A binder for this site on the DUF4189 domain-containing protein of Stenotrophomonas has to satisfy several kinds of chemistry at once. Aromatic rings, prolines and small aliphatic side chains offer nonpolar surface to cover, but they lie among charges, amides and backbone groups that need new partners once water is displaced.

Target sequence: MFGGGGAAFAEGRCPPGQYPIGGQGAGGCAPIPAGGSGAESPRPTGRWIKTWGAFAASPSGIAGAASGWRKKADAGSAAVRSCSDAGGRDCQVKFTYKNQCATAAVLNAGAGGTFYSAAATKEEAAGLSLAQCRAASKRTCEVVMSNCTEPEFEKF

The starting design is a 66-residue minibinder with two helices: MSSSEEREFRRMFRAFQRRMLREQRRMMREAGGYMSSEQQEKFQEYYNKEVDKFFDAFEEYLRRRA

Predicted structure:
Amino acid sequence: MFGGGGAAFAEGRCPPGQYPIGGQGAGGCAPIPAGGSGAESPRPTGRWIKTWGAFAASPSGIAGAASGWRKKADAGSAAVRSCSDAGGRDCQVKFTYKNQCATAAVLNAGAGGTFYSAAATKEEAAGLSLAQCRAASKRTCEVVMSNCTEPEFEKF
Amino acid sequence: MSSSEEREFRRMFRAFQRRMLREQRRMMREAGGYMSSEQQEKFQEYYNKEVDKFFDAFEEYLRRRA
Repeated sequence: MFGGGGAAFAEGRCPPGQYPIGGQGAGGCAPIPAGGSGAESPRPTGRWIKTWGAFAASPSGIAGAASGWRKKADAGSAAVRSCSDAGGRDCQVKFTYKNQCATAAVLNAGAGGTFYSAAATKEEAAGLSLAQCRAASKRTCEVVMSNCTEPEFEKF
Repeated sequence: MSSSEEREFRRMFRAFQRRMLREQRRMMREAGGYMSSEQQEKFQEYYNKEVDKFFDAFEEYLRRRA
């Protein structure tokens, strides 16, 4: 796929052998990889499913997490259950994310809010959560939750 | 399920994710190296729409090939 410089987003038709990526405009197509030259796969054997993850927390700071759920609400419910199972009372969904990684950061001493972010990788999400936490305070911050939710293949 | 189809999806999705990461980093640089909570929420809304477009495009690509 295109590297950092100058790639335009395109929505629209692509020449045979290419598929559209992102927004609209010329040059928004990507080539189909050459490794699939077999020509004996006339129909798909399943489909790819988008998945959700979630973080939940109680007012006392007990937390829970879930990933791999097909519905946003189910990811939230599973995260609340995780929080409750860990001893949290009045757990509520705090953050949801789709086909990404997410993190939560807090002040090291435990005073203050929780800072959630999402990004393509755990590392990038952690950097964002820590930056938010540090901007809110001059004190040491710590990532306390990190999770990813990946697309799932479902056979027909 | 063909292992070729799975590898193709993974490759294309990873390329999509790298593009979204570059966009996120560019937005952060333009904001002075830090994205506010509002800017992060705005990017997440954009990301969620782009994910939906990617999945739709991949399904259409498979349909045309079949």

All structures and binding effects described here, however reasonable they seem, are computed rather than measured. Each design is made from, and compared with, the best one so far, called the incumbent. Substitutions are always in the binder.

The first design combines Glu6→Gln and Phe9→Leu in helix 1 with Asp52→Ala in helix 2, and computed binding goes down sharply. In the incumbent, Glu6 and Phe9 rest against target Trp48, Phe9 also meets target Pro151, and Asp52 forms salt bridges with target Lys50 and Lys98. The variant cannot be placed reliably on the target. Losing either the aromatic ring or the charge pairing could be responsible.

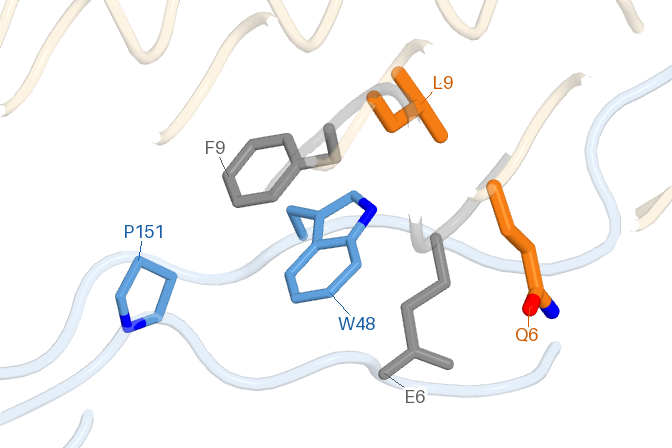
Phe9→Leu and Glu6→Gln near target Trp48 and Pro151, overlaid on the incumbent's pose, with old side chains gray, new ones orange and target residues blue. Here and below, any dashes link polar atoms that lie close in one sampled model; only those that persist from model to model count as bonds in the text.

Arg25→Ile, Tyr34→His and Gln40→Met together are expected to reduce affinity. Isoleucine gives up the salt bridge from helix 1 to target Glu124. In the binder's connecting loop, histidine keeps tyrosine's contacts with target Ala131 and Ala135 but loses Gln132. In helix 2, methionine lies against target Ser117, whereas glutamine hydrogen-bonds to it and also touches Gln132. The lost polar interactions may outweigh the new packing.

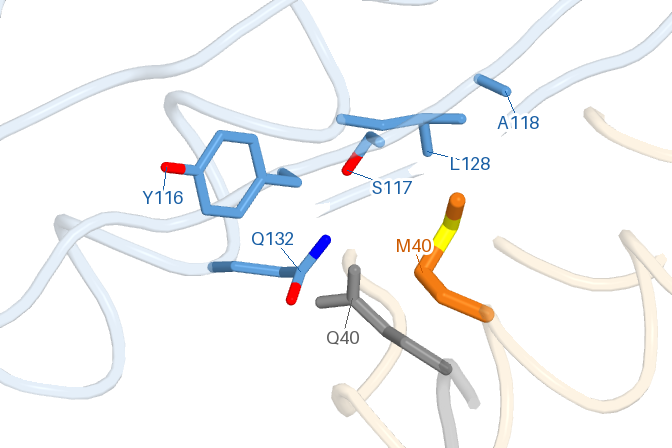
Gln40→Met with target Tyr116, Ser117, Ala118, Leu128 and Gln132.

With Glu23→Val and Gln24→Asn, both in helix 1, computed binding goes down. Valine loses glutamate's contact with the target's Phe9. Asparagine, one methylene shorter than glutamine, no longer hydrogen-bonds to the backbone of target Ala118, which suggests that reach matters here. The binder also shifts, and its Arg25 parts from target Glu124.

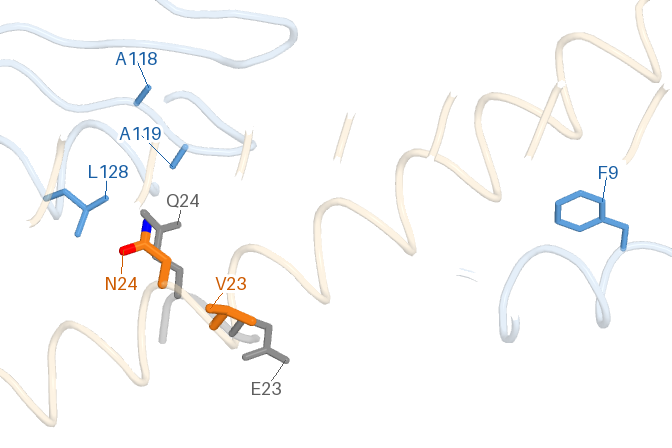
Gln24→Asn and Glu23→Val with target Phe9, Ala118, Ala119 and Leu128.

A design carrying Glu6→Arg, Phe9→Tyr and Arg25→Glu is expected to reduce affinity greatly. No dependable binding mode emerges, so any explanation rests on the incumbent. The first two substitutions bring a reversed charge and a hydroxyl to the patch around target Trp48. The third replaces the partner of target Glu124 with a like charge, which probably repels it.

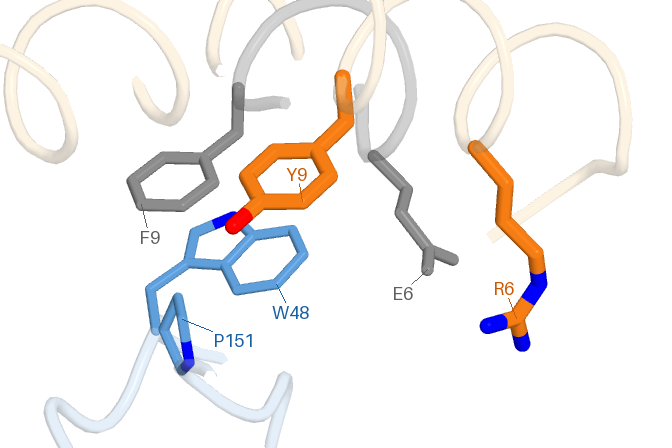
Phe9→Tyr and Glu6→Arg beside target Trp48 and Pro151.

Pairing Phe9→Leu with Gln24→Met sends computed binding far down and leaves the binder's placement uncertain. Leucine lacks the flat face that phenylalanine offers target Trp48 and Pro151, and methionine cannot replace the amide's hydrogen bond to target Ala118. The three designs altering binder Phe9 all fare badly, suggesting a closely fitted ring, although none changes it alone.

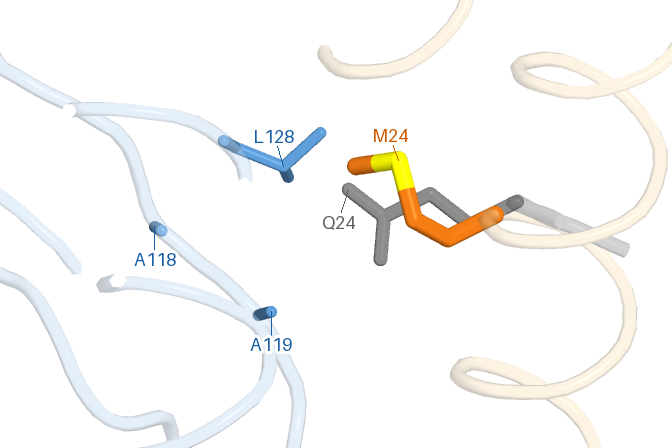
Gln24→Met, overlaid on the incumbent's pose, near target Ala118, Ala119 and Leu128.

Leu21→Arg, Gln40→Met and Tyr46→Phe together are expected to enhance affinity. Leucine in helix 1 merely touches target Glu124, while arginine keeps that contact and adds a salt bridge, a better chemical match for a carboxylate. Binder Met40 trades a hydrogen bond for packing against target Ser117 and Ala118, and position 46 only grazes the target with either ring. Since Met40 also appears in an earlier, less favorable design, Arg21 is a plausible but unproven source of the gain. All three substitutions pass into the new incumbent.

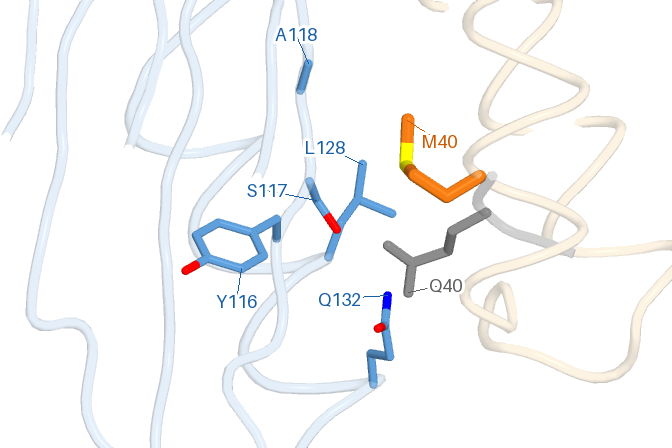
Gln40→Met among target Tyr116, Ser117, Ala118, Leu128 and Gln132.

Toward the end of helix 2, Glu59→Asp and Arg65→Leu bring computed binding down. The shorter aspartate loses a faint contact with target Arg47 and Trp48. Arginine lies against target Gly35, whereas leucine only brushes target Gly38 and Ser41. Long polar side chains may suit this edge better, though such light contacts explain little.

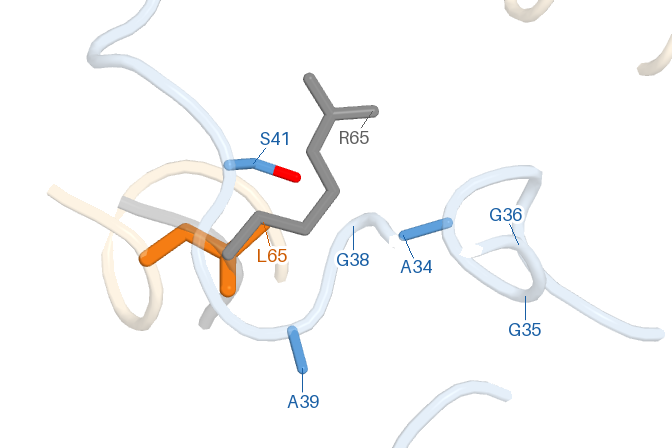
Arg65→Leu beside the target loop that includes Gly35, Gly38 and Ser41.

The combination of Arg11→Gln, Phe46→Ser and Asn48→Asp is expected to reduce affinity markedly. Binder position 11 remains marginal, and Ser46 loses a light touch on target Gly22. Asp48 meets target Lys98 as asparagine does, without forming a salt bridge. The binder shifts and loses hydrogen bonds to target Gln100 and Gly22, perhaps because the ring at position 46 supports the binder's own structure.

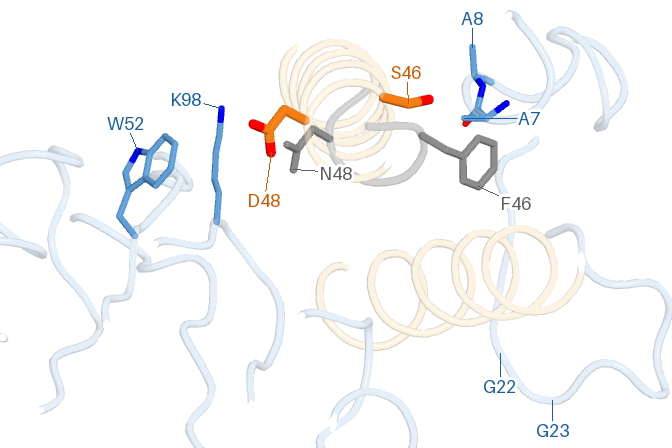
Asn48→Asp and Phe46→Ser with nearby target residues, including Gly22, Trp52 and Lys98.

When Arg25→Ile, Tyr34→Phe and Phe46→Lys are introduced, computed binding drops steeply. Isoleucine again forfeits the salt bridge to target Glu124, Phe34 keeps target Ala135 but loses Ala131, and Lys46 finds no lasting partner as the binder moves. The outcome is consistent with a need for Arg25 and for an aromatic residue at position 46, without separating the two.

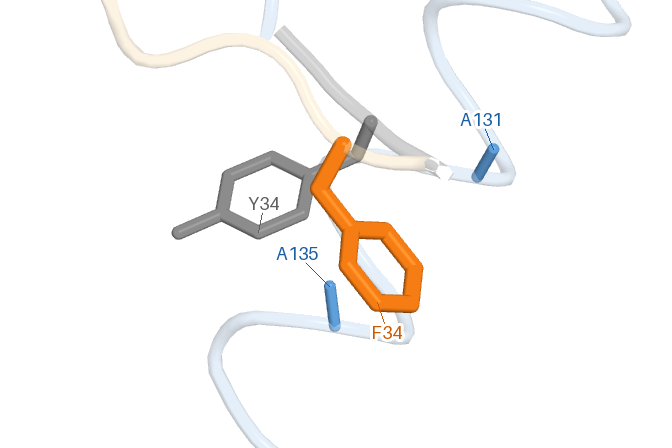
Tyr34→Phe near target Ala131 and Ala135, with the incumbent overlaid on the variant's pose.

Met40→Phe, Phe55→Tyr and Arg65→Lys, all in helix 2, are expected to reduce affinity substantially. No reliable complex is predicted. In the incumbent, Phe55 sits among target Trp48, Lys50, Asn99 and Pro151, where an added hydroxyl may not fit. A rigid ring could likewise crowd target Ser117 and Ala118, which accommodate the flexible Met40. The change at position 65, beside target Gly35, conserves the charge.

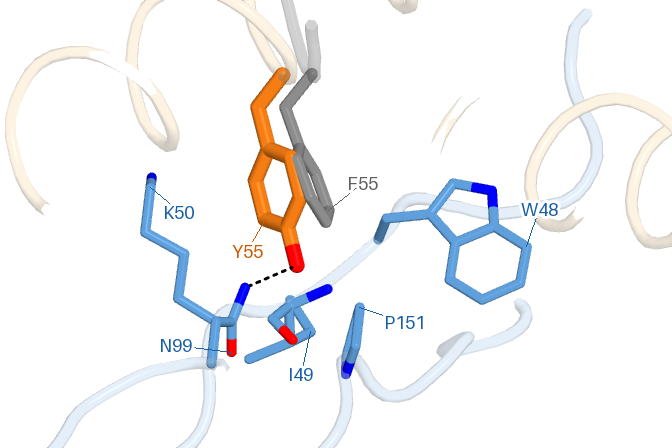
Phe55→Tyr among target Trp48, Ile49, Lys50, Asn99 and Pro151.

With Arg19→Asn in helix 1 and Phe58→Tyr in helix 2, computed binding goes up. Asparagine gives up arginine's contact with target Ile21, and tyrosine rests on target Trp48 as phenylalanine does, so the local contacts do not explain the gain. It may arise at the binder's N-terminus, where Met1 now reaches target Trp48 and Glu5 engages target Thr45 and Phe153. This design becomes the incumbent.

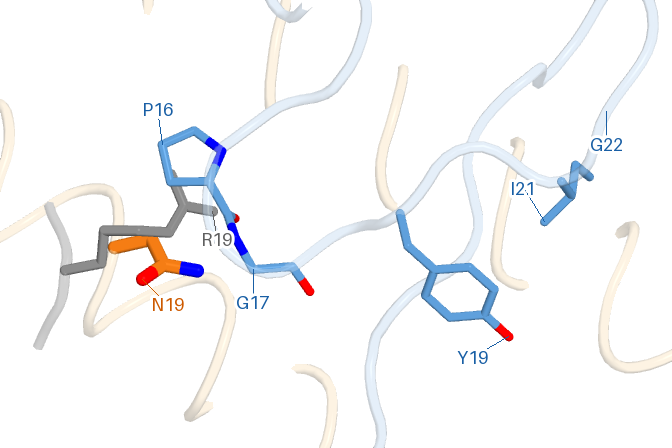
Arg19→Asn near target Pro16, Gly17, Tyr19, Ile21 and Gly22.

Tyr47→Leu and Lys53→Val in helix 2 are expected to reduce affinity considerably. Tyrosine lies against target Gln100 and hydrogen-bonds to the backbone of target Lys98 and Asn99, whereas leucine scarcely reaches the surface. Valine gains a contact with target Pro20, but the binder shifts and its Gln24 and Gln44 lose their hydrogen bonds. A ring at position 47 may help keep both helices in register with the target.

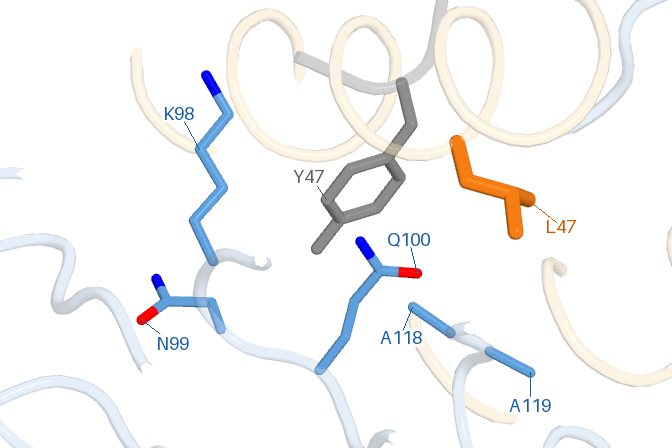
Tyr47→Leu with target Lys98, Asn99, Gln100, Ala118 and Ala119.

After Glu5→Asp and Asn19→Asp in helix 1, computed binding goes down by a wide margin. Glu5 hydrogen-bonds to both the backbone and side chain of target Thr45 and touches target Pro44 and Phe153. Aspartate keeps only a glancing contact with Pro44, suggesting that the same charge on a shorter arm is not enough. Asp19 newly meets the nonpolar target Ile21, which may add a desolvation cost.

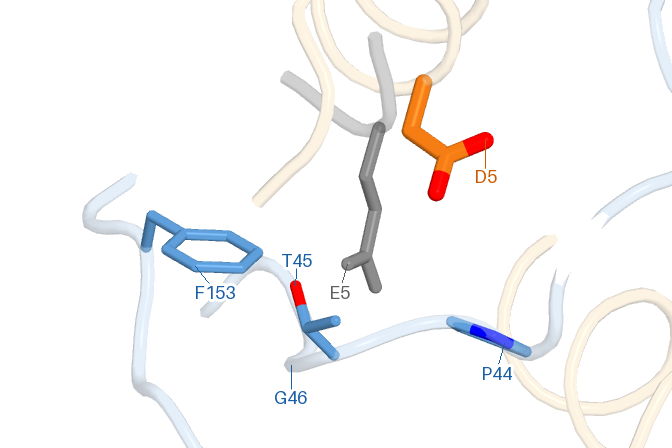
Glu5→Asp beside target Pro44, Thr45, Gly46 and Phe153.

Combining Arg10→Ile with Asn48→Asp is expected to reduce affinity severely, and the variant has no well-defined placement. In the incumbent, the long Arg10 side chain lies against target Trp48, a contact that short, branched isoleucine may not reproduce. Binder Asn48 touches target Lys98. Although an acid looks attractive there, both designs containing Asp48 fare poorly, each with other substitutions present.

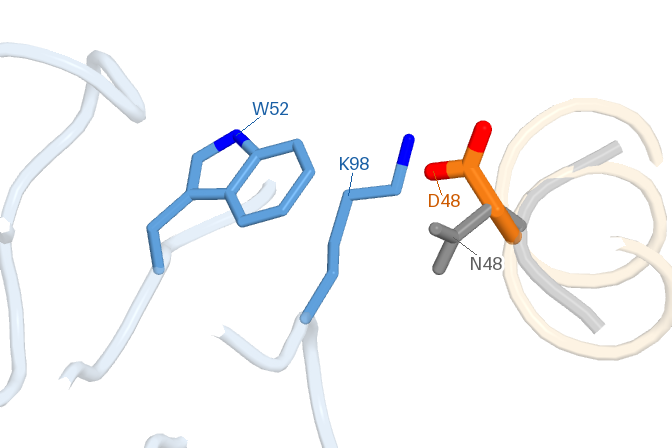
Asn48→Asp, overlaid on the incumbent's pose, near target Trp52 and Lys98.

A design with Ala15→Glu, Tyr47→Phe and Val51→Asp is expected to enhance affinity. Valine in helix 2 only packs against target Lys98, whereas aspartate adds a salt bridge to it and a hydrogen bond to target Asn99. Phe47 retains the contact with target Gln100 while giving up tyrosine's hydrogen bonds, and Glu15 extends from helix 1 to target Pro33. The polar pairing of Asp51 plausibly more than repays the lost hydroxyl, though its share is not isolated. All three are carried forward in the new incumbent.

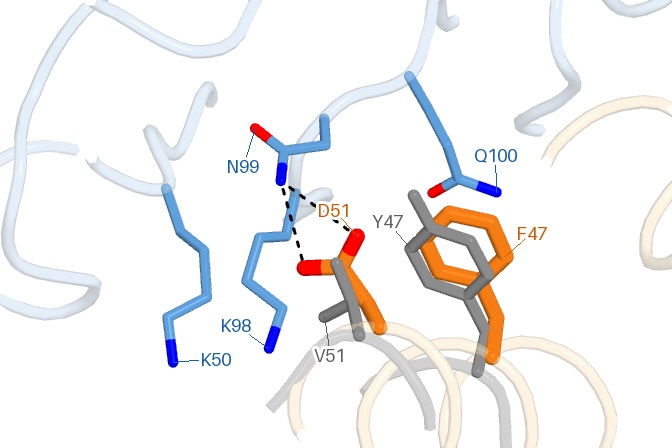
Val51→Asp and Tyr47→Phe with target Lys50, Lys98, Asn99 and Gln100.

Phe16→Trp and Asp51→Phe take computed binding sharply down, with no trustworthy arrangement of the complex. Phenylalanine at position 51 can form neither the salt bridge to target Lys98 nor the hydrogen bond to Asn99, and it is much bulkier than aspartate or the earlier valine. In helix 1, tryptophan may also be too large where Phe16 meets target Tyr19.

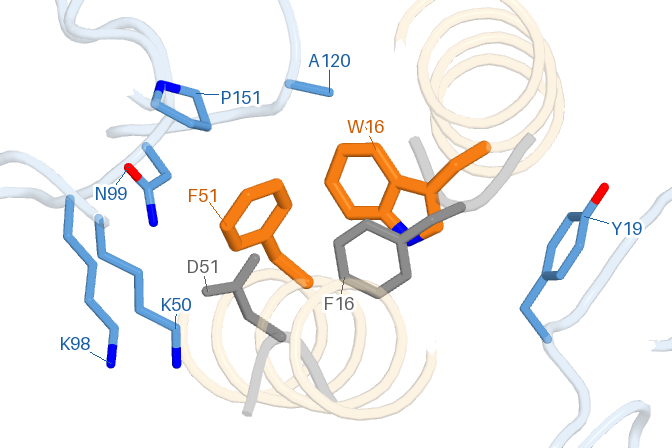
Asp51→Phe and Phe16→Trp, overlaid on the incumbent's pose, with target residues including Tyr19, Lys98 and Asn99.

Together, Gln24→Phe, Phe47→Tyr and Glu50→Asn are expected to reduce affinity. Phe24 still touches target Leu128 but loses the hydrogen bond to the Ala118 backbone, and Asn50 in helix 2 loosens the contact with target Ile21. The restored Tyr47 regains a hydrogen bond to the backbone of target Asn99, which apparently does not offset those losses.

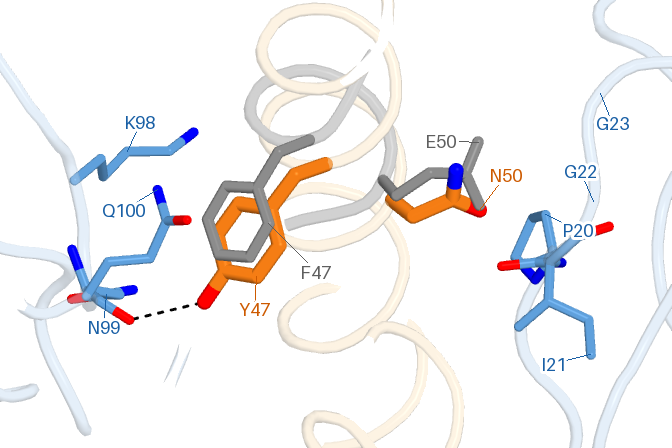
Phe47→Tyr and Glu50→Asn with target residues including Pro20, Ile21, Asn99 and Gln100.

With Phe13→Tyr, Met40→Asp and Tyr58→Ala, computed binding falls a long way. Tyr13 in helix 1 keeps target Pro151 but loses Asn99. Asp40 abandons methionine's packing against target Phe95 and Ser117 and brings in a charge with no evident partner. Ala58 removes a ring from target Trp48. The decline probably reflects poorer packing, which could stem from any of the three sites.

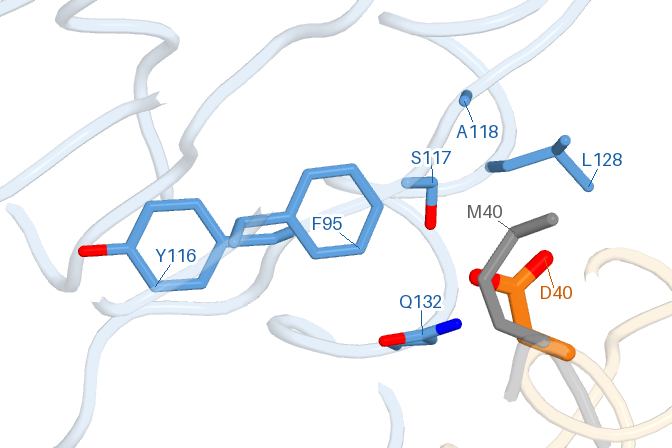
Met40→Asp among target Phe95, Tyr116, Ser117, Ala118, Leu128 and Gln132.

Arg11→Thr, Phe13→Ser and Lys53→Tyr are jointly expected to reduce affinity. Thr11 makes firmer contact with target Pro33, and position 53 exchanges target Pro20 for Arg13. Serine, however, loses the ring's contacts with target Asn99 and Pro151, and the binder shifts. As in the Tyr13 design, phenylalanine appears to suit this spot better than its replacement.

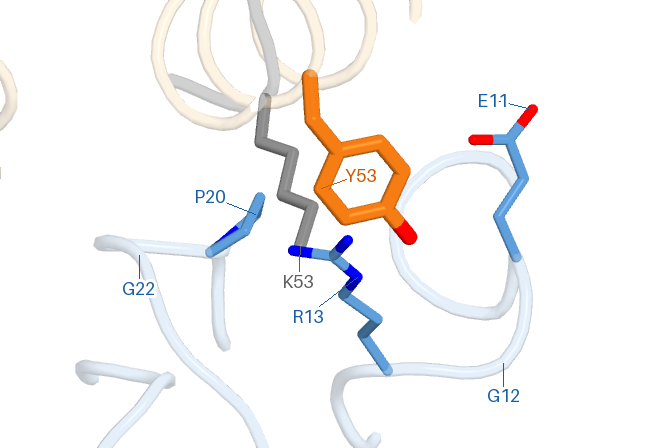
Lys53→Tyr near target Glu11, Gly12, Arg13, Pro20 and Gly22.

The best design overall is the incumbent carrying Ala15→Glu, Arg19→Asn, Leu21→Arg, Gln40→Met, Tyr46→Phe, Tyr47→Phe, Val51→Asp and Phe58→Tyr. Its computed binding is far better than that of the starting design, and its interface is predicted with confidence.

Final sequence: MSSSEEREFRRMFREFQRNMRREQRRMMREAGGYMSSEQMEKFQEFFNKEDDKFFDAYEEYLRRRA

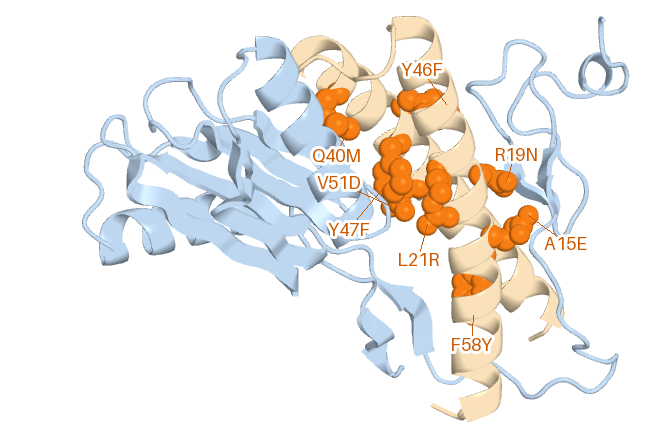
The whole final complex, with the target pale blue, the binder pale orange and side chains that differ from the start as orange spheres.

The predictions favor a binder that covers the target's Trp48 and Pro151 with aromatic rings, supplied here by Phe9, Phe13, Phe55 and Tyr58 and flanked by Glu6 and Arg10. They also favor a ring at binder position 47 against target Gln100, a flexible, uncharged Met40 against target Phe95 and Ser117, and an aromatic residue at position 46 despite its slight contact. Around this packing, the preferred polar side chains match their partners in charge and length: Arg21 and Arg25 for target Glu124, Asp51 for target Lys98 and Asn99, Asp52 for target Lys50 and Lys98, Gln24 for the backbone of target Ala118, and Glu5 for target Thr45.

Because the substitutions come in groups, each positional preference remains an inference. On that footing, the predictions argue against shrinking the binder's interface rings, adding hydroxyls at positions 9, 13 or 55, shortening Glu5 or Gln24, placing an acid at 40 or 48 or a bulky ring at 40 or 51, and removing the charged partners of target Glu124 and Lys98.